Target: ferrous iron transport protein A from unclassified Hymenobacter; its sequence, possibly one domain of the protein: MRRPTQRLLAELEVGERGTLAAVKDTSAPFLQYLDKVGLPLGATLNVLGRIEFDNSLEVCIDDERTVLLSAEVGRNLFTTEV
Binder: a nanobody; the starting design, and the first current lead: QVQLVESGGGSVQAGGSLRLSCAASGKISDNALLGWFRQAPGKEREGVAALLALDGTTYYADSVKGRFTVSLDNAKNTVYLQMNSLKPEDTALYYCAAREVVTDRRSSGPGEYYWGQGTQVTVSA

Modelled complex:
């Protein structure tokens, strides 16, 4: 059985959306960081922008609030299609 | 409105060190990328170093990795750039900049950028 297609948040283009499906780094510090920023599994992520300088991602969570995430964080978040 | 004021520029011989400071007039948002840019004569402005305020993640241009260190003192609302092993090609006008992302933003568009006025760094052979 084929698993659903997953893309890293960092791989999404501006204007793309994804649902947070899995976390690559499961260490306690990273999970605590996700709790701090309010990024639960199942959250809808809309990439509003990417800062060319360092590839930070401007991401709207659940169409409610926008946060700035590092490219490294974006490489640790697996998304599926909304 | 937050204002950024750079200091610490000057002249130094190759191999020397300088520390740039960027004082913010108000509290720096956790939702911000703080950075240093430079513009050398005859070149486009380029990013040098950045720090994500929320988690402290840093980024460096390849040309300065291992020589420059960016840091933030939240208590003083001040961003620093420690520049070691300076080379003549580091000669430039250095700018502090902050890009803040407002939480209510829902659509693509320009973020809010605040720029300092720049401080000159000159490295002689």
């Amino acid at each position: 059985m084929r698993r659903p297609t997953q893309r890293l948040l960092a791989e999404l283009e501006v204007g793309e959306r994804g649902t947070l499906a899995a976390v690559k780094d499961t260490s306690a510090p990273f999970l605590q960081y996700l709790d701090k920023v309010g990024l639960p599994l199942g959250a809808t992520l809309n990439v509003l922008g990417r800062i060319e300088f360092d590839n930070s991602l401007e991401v709207c969570i659940d169409d409610e609030r926008t946060v700035l995430l590092s490219a490294e964080v974006g490489r640790n978040l697996f998304t599926t299609e909304v | 409105q937050v204002q950024l004021v750079e200091s610490g520029g000057g002249s130094v011989q190759a191999g020397g060190s300088l520390r740039l400071s960027c004082a913010a007039s108000g509290k720096i948002s956790d939702n911000a990328l703080l950075g240093w840019f430079r513009q050398a004569p005859g070149k486009e402005r380029e990013g040098v170093a950045a720090l994500l305020a929320l988690d402290g993640t840093t980024y460096y241009a390849d040309s300065v990795k291992g020589r420059f260190t960016v840091s933030l003192d939240n208590a003083k609302n001040t961003v620093y750039l420690q520049m070691n092993s300076l080379k003549p090609e580091d000669t430039a006008l250095y700018y502090c900049a902050a890009r803040e992302v407002v939480t209510d933003r829902r659509s693509s568009g320009p973020g809010e950028y605040y720029w300092g006025q720049g401080t000159q760094v000159t490295v002689s052979a």
Every structure and every binding outcome described here is computed; nothing has been measured.

### Tyr113Leu

Q: Near the end of CDR3, the binder's Tyr113 becomes leucine, trading an aromatic ring and its hydroxyl for a smaller, nonpolar side chain. What happens to predicted binding?

A: The mutant is predicted to bind more tightly and becomes the current lead. Tyr113 only grazes the target's Ile51, and Leu113 makes no lasting contact, so little is lost at the site itself. Elsewhere, the binder's Arg106 gains contact with target Cys60, while its Leu54 loses Tyr33. These small shifts don't clearly explain the gain.

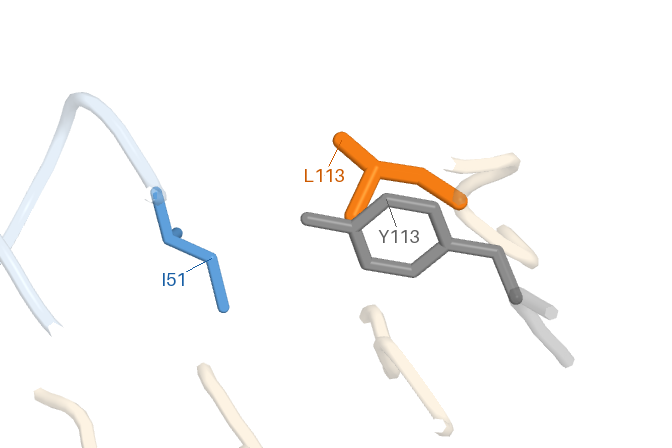
Tyr113Leu near target Ile51, with the old side chain in gray, the new one in orange and the target's residue in blue. In every panel, a dashed line is a polar contact in that particular model; a bond that most other predictions lack is treated as absent in the text.

### Ala32Met

Q: In CDR1, the small Ala32 becomes methionine, which is longer and still nonpolar. Does the extra reach help?

A: No: this mutant is predicted to bind far more weakly, and the current lead stays. Ala32 sits lightly against target Leu68. With Met32 the model settles on no reliable placement, so there are no new contacts to read. The longer side chain may simply be too big for this spot.

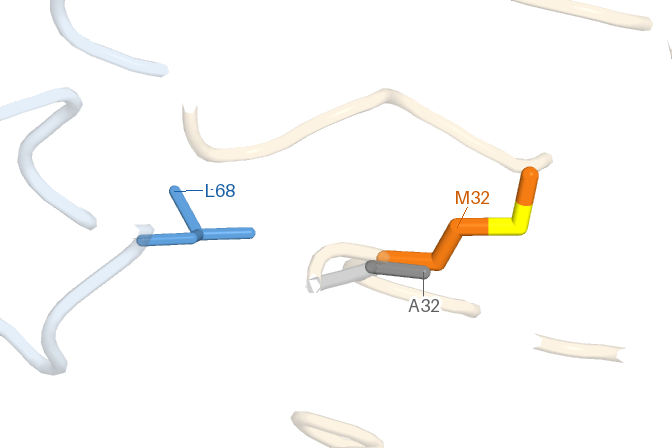
Ala32Met beside target Leu68, with the mutant laid onto the earlier design's pose.

### Leu33Phe

Q: One position along in CDR1, Leu33 becomes phenylalanine. How does a larger, aromatic side chain fare?

A: It outperforms the current lead in silico and replaces it. Both Leu33 and Phe33 rest against the target's Ile51 and Asp54, and the binder's Leu52 now also reaches Ser56. There is a price: Arg105 loses its contact and side-chain hydrogen bond at Leu48, plus its salt bridge with Glu58. The broader nonpolar ring probably covers Ile51 better, enough to outweigh that loss.

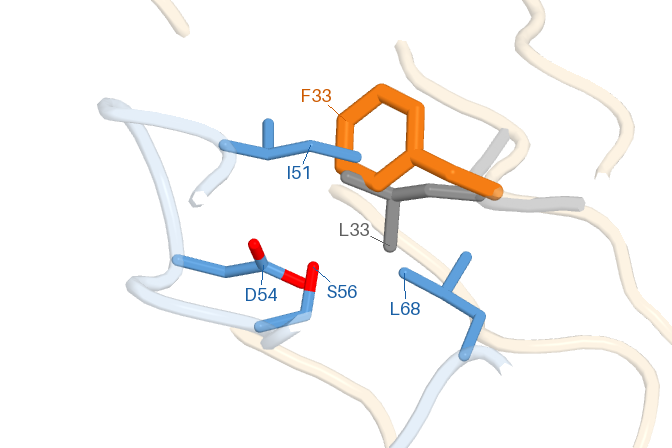
Leu33Phe with target residues Ile51, Asp54, Ser56 and Leu68.

### Leu52Ala

Q: What if CDR2's Leu52 is cut back to alanine?

A: Predicted binding weakens, so the edit is not kept. Leu52 lies against target Ser56, Leu68 and Ser70; Ala52 only brushes Ser70. Two contacts appear nearby, Ala50 with Asp54 and a side-chain hydrogen bond from Asp55 to Ser70, but they don't make up the difference. Alanine is likely too short to cover Leu68.

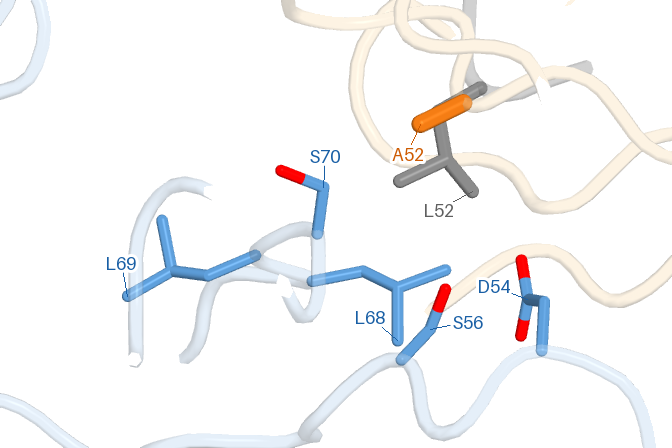
Leu52Ala with target residues Asp54, Ser56, Leu68, Leu69 and Ser70.

### Thr57Tyr

Q: Thr57, also in CDR2, becomes tyrosine, which is much larger and still carries a hydroxyl. Is there a difference?

A: Hardly any: the mutant performs about as well as the current lead in silico, and the edit is not carried forward. Thr57 touches target Ser70; Tyr57 keeps that contact and adds Glu72. The added contact seems to be worth little, perhaps because an aromatic ring gains little from a charged neighbor.

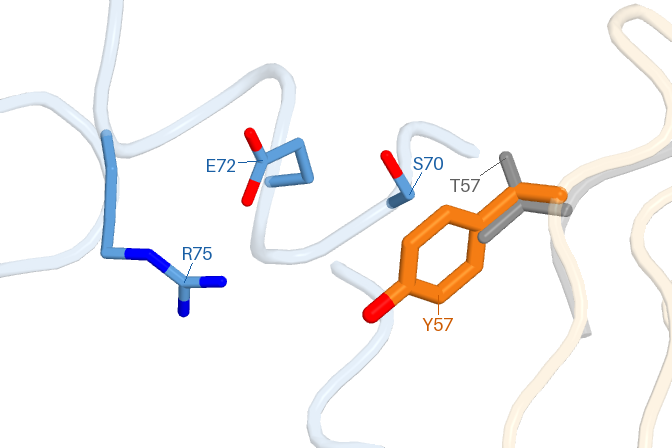
Thr57Tyr with target residues Ser70, Glu72 and Arg75.

### Ala32Pro

Q: Position 32 in CDR1 is edited again, this time from alanine to proline, whose ring restricts the backbone. What follows?

A: A large drop in predicted binding, and the current lead is unchanged. Pro32 actually contacts target Leu68 more fully than Ala32 does. But next door, Asn31 loses its side-chain hydrogen bonds to the backbone of Thr66 and Leu68. Proline's rigidity may pull Asn31 out of position.

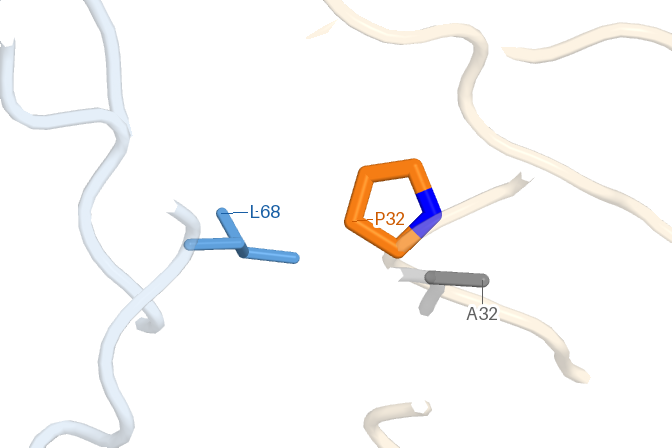
Ala32Pro beside target Leu68.

### Asp55Leu, Thr103Lys and Asp104Gly

Q: Three edits come together: Asp55Leu in CDR2, with Thr103Lys and Asp104Gly in CDR3. Two negative charges go and one positive charge arrives. Better or worse?

A: Worse: the mutant underperforms in silico and is dropped. Leu55 keeps Asp55's contact with target Tyr33. Thr103 lies lightly by Arg65 and Thr66, whereas Lys103 has no steady partner; Asp104's faint touch on Glu64 becomes Gly104's faint touch on Thr66. The binder's Thr57 also loses Ser70. Lys103 may be repelled by the like-charged Arg65, but no single edit can be blamed.

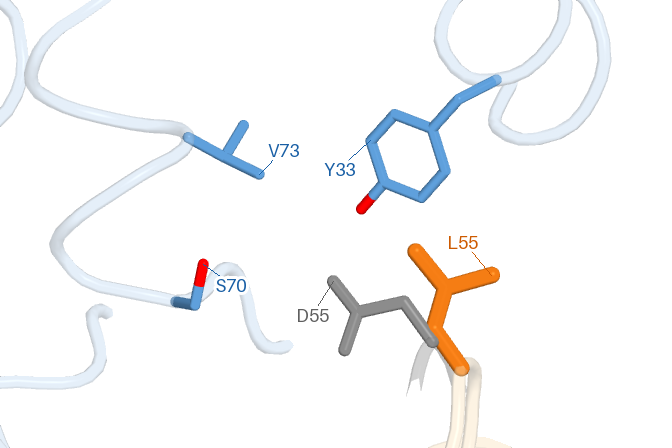
Asp55Leu, one of the three edits, with target residues Tyr33, Ser70 and Val73.

### Phe33Lys, Leu52Tyr and Val101Tyr

Q: Now Phe33Lys in CDR1, Leu52Tyr in CDR2 and Val101Tyr in CDR3 are combined. Can three nonpolar positions take these side chains?

A: Not together: predicted binding is far weaker, and the current lead stands. The edits replace Phe33 at target Ile51 and Asp54, Leu52 at Ser56, Leu68 and Ser70, and Val101 at Glu58, Thr66 and Val67. None of the new side chains is placed reliably. A charged lysine is probably a poor stand-in for a ring against Ile51, though the edits' effects can't be separated.

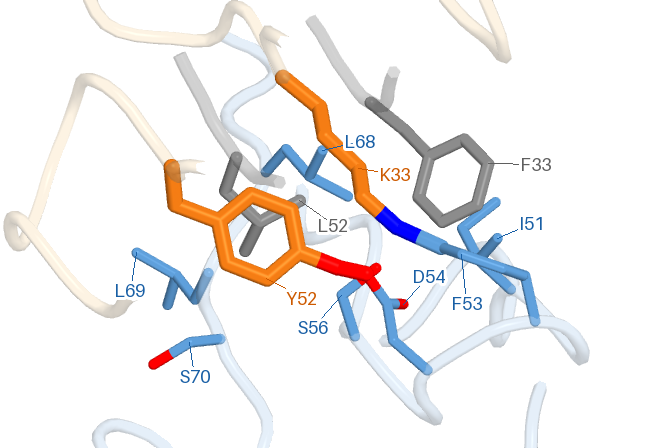
Phe33Lys and Leu52Tyr with target residues including Ile51, Phe53, Asp54 and Leu68.

### Val101Lys

Q: Val101 in CDR3 is edited alone, to lysine. The target's acidic Glu58 is close by; does a positive charge pay off?

A: It does not. The mutant is predicted to bind far more weakly and is set aside. Val101 touches Glu58, Thr66 and Val67, while Lys101 holds no steady contact, not even with Glu58. The neighboring Val102 picks up Glu58 and Thr66, without rescuing the design. A long, charged side chain likely suits this partly nonpolar spot less well than compact valine.

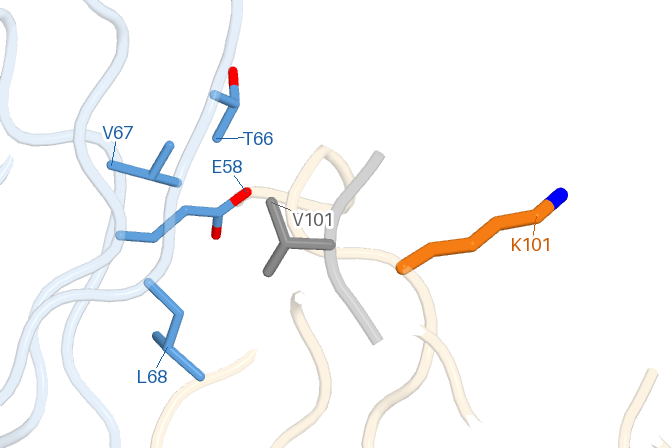
Val101Lys with target residues Glu58, Thr66, Val67 and Leu68.

### Asn31Pro, Phe33Trp and Arg99Pro

Q: Two prolines and a tryptophan enter at once: Asn31Pro and Phe33Trp in CDR1, Arg99Pro in CDR3. Does the interface hold?

A: It is predicted to bind far more weakly, so the current lead remains. Asn31 bonds through its side chain to the backbone of target Thr66 and Leu68, and Arg99 forms a salt bridge with Glu58. Proline's side chain can do neither, a likely part of the loss. The model gives no dependable placement for the new residues, so Trp33's own effect stays unknown.

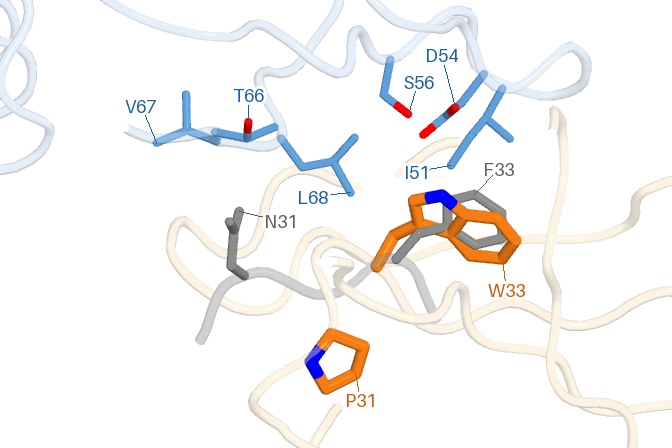
Asn31Pro and Phe33Trp near target residues including Ile51, Asp54, Thr66 and Leu68, with the mutant laid onto the earlier design's pose.

### Leu52Tyr, Arg105Leu and Gly109Asp

Q: Leu52Tyr in CDR2 joins Arg105Leu and Gly109Asp in CDR3. What do these polarity and charge changes do?

A: They cost a great deal of predicted binding, and the mutant is rejected. In the current lead, Leu52 covers target Ser56, Leu68 and Ser70, while Arg105 lies lightly by Glu64 and Thr66, and Gly109 by Leu48 and Glu58. No replacement is placed with confidence. Asp109 would bring a negative charge near Glu58, which may repel it, but the three edits can't be told apart.

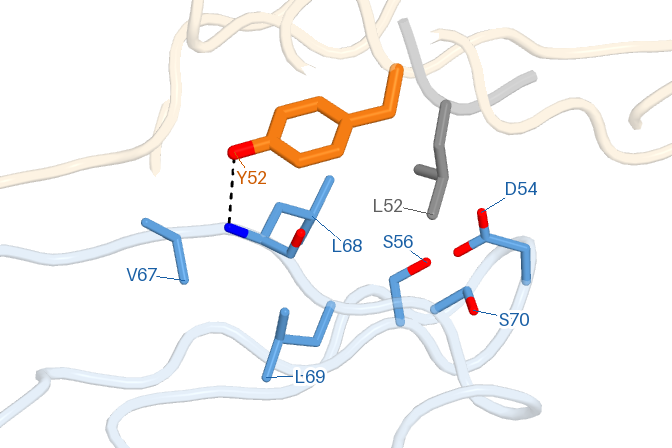
Leu52Tyr with target residues including Asp54, Ser56, Leu68 and Ser70.

### Asn31Gly

Q: Asn31 in CDR1 is edited alone, to glycine, which removes the side chain. How much does it matter?

A: Enough to make the mutant underperform in silico; the current lead is kept. Asn31's side-chain hydrogen bonds to the backbone of target Thr66 and Leu68 disappear, as does its contact with Val67. Gly31 just grazes Leu68. A new side-chain hydrogen bond from the binder's Asp55 to Tyr33 doesn't compensate. The lost polar side chain is the likely cause.

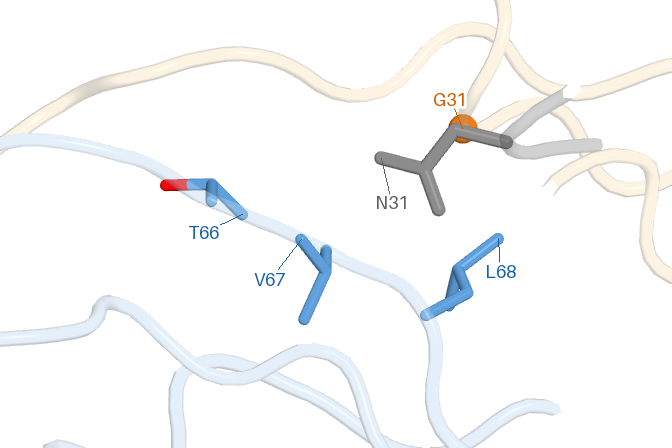
Asn31Gly with target residues Thr66, Val67 and Leu68.

### Asn31Tyr, Asp55Leu and Pro110Trp

Q: Asn31Tyr in CDR1, Asp55Leu in CDR2 and Pro110Trp in CDR3 add two large aromatic residues. Do they find room?

A: Apparently not: predicted binding falls sharply, and nothing is carried forward. The edits replace Asn31 with its hydrogen bonds, Asp55 at target Tyr33, and Pro110, which sits lightly by Leu48, Gly49 and Glu58. The new side chains have no trustworthy placement. Their bulk may be the trouble, but which edit matters most is unknown.

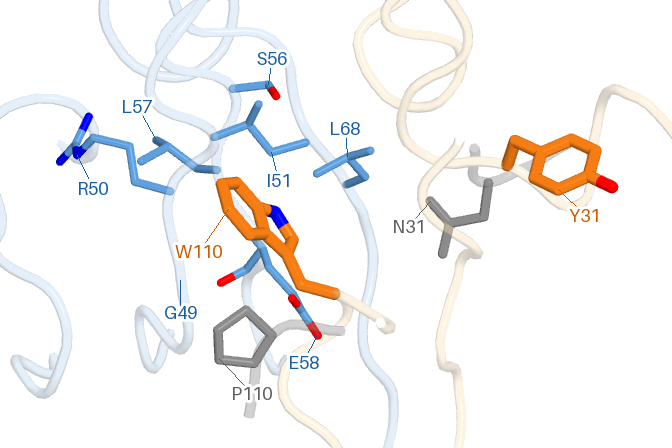
Asn31Tyr and Pro110Trp near target residues including Gly49, Ile51, Glu58 and Leu68, with the mutant laid onto the earlier design's pose.

### Tyr59His, Val102Leu and Gly111Val

Q: Tyr59His in CDR2 is combined with Val102Leu and Gly111Val in CDR3. What do a smaller ring and two slightly larger nonpolar residues do?

A: Together they are predicted to bind more tightly, and all three enter the current lead. His59 keeps Tyr59's contacts with target Phe53 and Asp54 and adds a side-chain hydrogen bond to Phe53's backbone. Leu102 touches Thr66 as faintly as Val102 does. Val111 reaches Gly49, Arg50 and Ile51, where Gly111 only skims Glu58. Arg105 regains Leu48, and Arg106 engages Glu64. Val111's added nonpolar surface plausibly helps, but the gain belongs to the set.

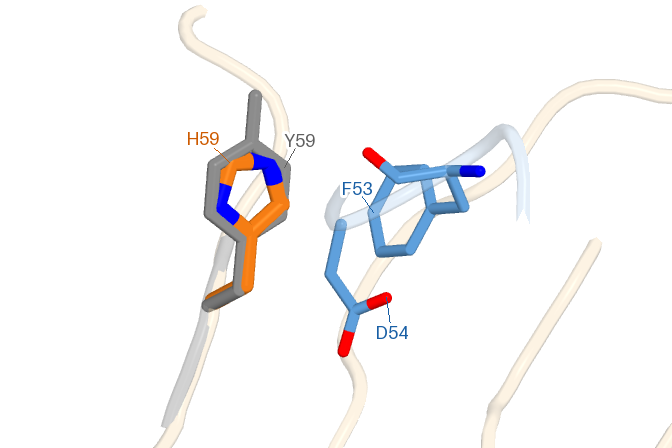
Tyr59His with target residues Phe53 and Asp54.

### Leu52Arg, Leu54Phe and Arg99Ala

Q: Leu52Arg and Leu54Phe in CDR2 meet Arg99Ala in CDR3, so a positive charge leaves one site and appears at another. Is that an even trade?

A: Far from it: the mutant is predicted to bind much more weakly, and the current lead holds. Arg52 hydrogen-bonds to target Ser56 and touches Ser70 but gives up Leu68. Phe54 sits more firmly on Tyr33 than Leu54 does. Ala99 loses the salt bridge with Glu58 and barely meets Ile51. Losing that charge pair probably hurts, though the shares of the three edits remain unclear.

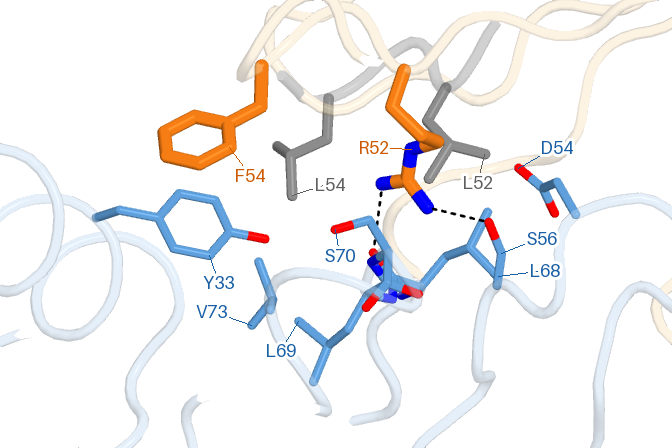
Leu52Arg and Leu54Phe with target residues including Tyr33, Ser56, Leu68 and Ser70.

### Val111Arg

Q: The new Val111 in CDR3 becomes arginine, again with Glu58 in reach. Does a charged side chain do better here?

A: It underperforms the current lead in silico, so Val111 stays. Arg111 does form a salt bridge with Glu58 and a side-chain hydrogen bond to the backbone of Leu48. In exchange, Val111's contacts with Gly49, Arg50 and Ile51 vanish, Arg105 leaves Leu48, and Arg106 loses its hydrogen bonds to the backbone of Asp63 and Glu64. The new charge pair seems not to repay those losses.

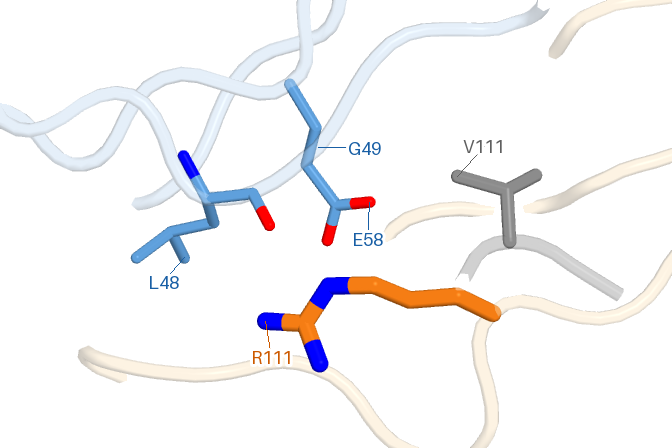
Val111Arg with target residues Leu48, Gly49 and Glu58, with the old binder laid onto the new pose.

### Gly109Val

Q: Gly109 in CDR3 becomes valine, alone. Does adding a small nonpolar side chain change anything?

A: Predicted binding stays about level, and the edit is not adopted. Gly109 shares a backbone-to-backbone hydrogen bond with target Leu48; Val109 only skims that residue. The contacts alone would suggest a loss, so they don't explain the even result.

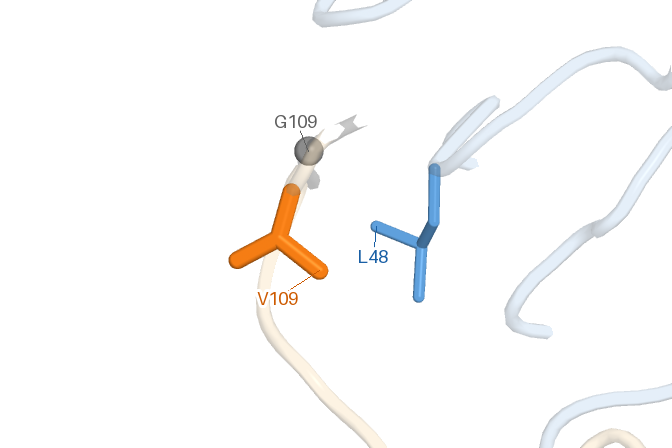
Gly109Val with target residue Leu48.

### The best design

The overall best is the lead carrying Leu33Phe, Tyr59His, Val102Leu, Gly111Val and Tyr113Leu, predicted to bind far more tightly than the starting design: QVQLVESGGGSVQAGGSLRLSCAASGKISDNAFLGWFRQAPGKEREGVAALLALDGTTHYADSVKGRFTVSLDNAKNTVYLQMNSLKPEDTALYYCAAREVLTDRRSSGPVELYWGQGTQVTVSA

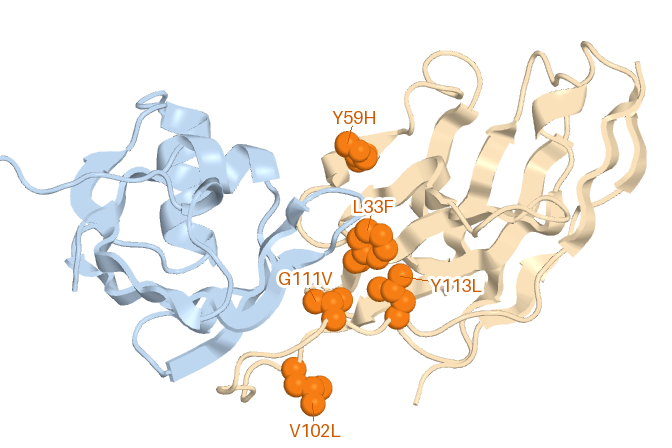
The whole final complex, with the target in pale blue, the binder in pale orange and the side chains that differ from the start as orange spheres.

### What this target wants from a binder

The predictions favor nonpolar side chains over the target's Ile51 and Leu68: phenylalanine at 33, leucine at 52 and valine at 111. Position 52 needs more than alanine, and position 111 does better with valine than with arginine. Valine also suits position 101, where lysine fails despite nearby Glu58.

Polar groups matter at particular places. Asn31 should keep the side chain that bonds to the backbone of Thr66 and Leu68. Arg99, paired with Glu58, looks worth keeping, though it was only changed alongside other edits. His59 is promising with the same caution.

Position 32 is best left as alanine, since both methionine and proline bring large predicted losses. Positions 57 and 109 tolerate the single edits tried, without benefit. Above all, the predictions advise against trading a well-fitted nonpolar contact for a charge just because an acidic residue is near.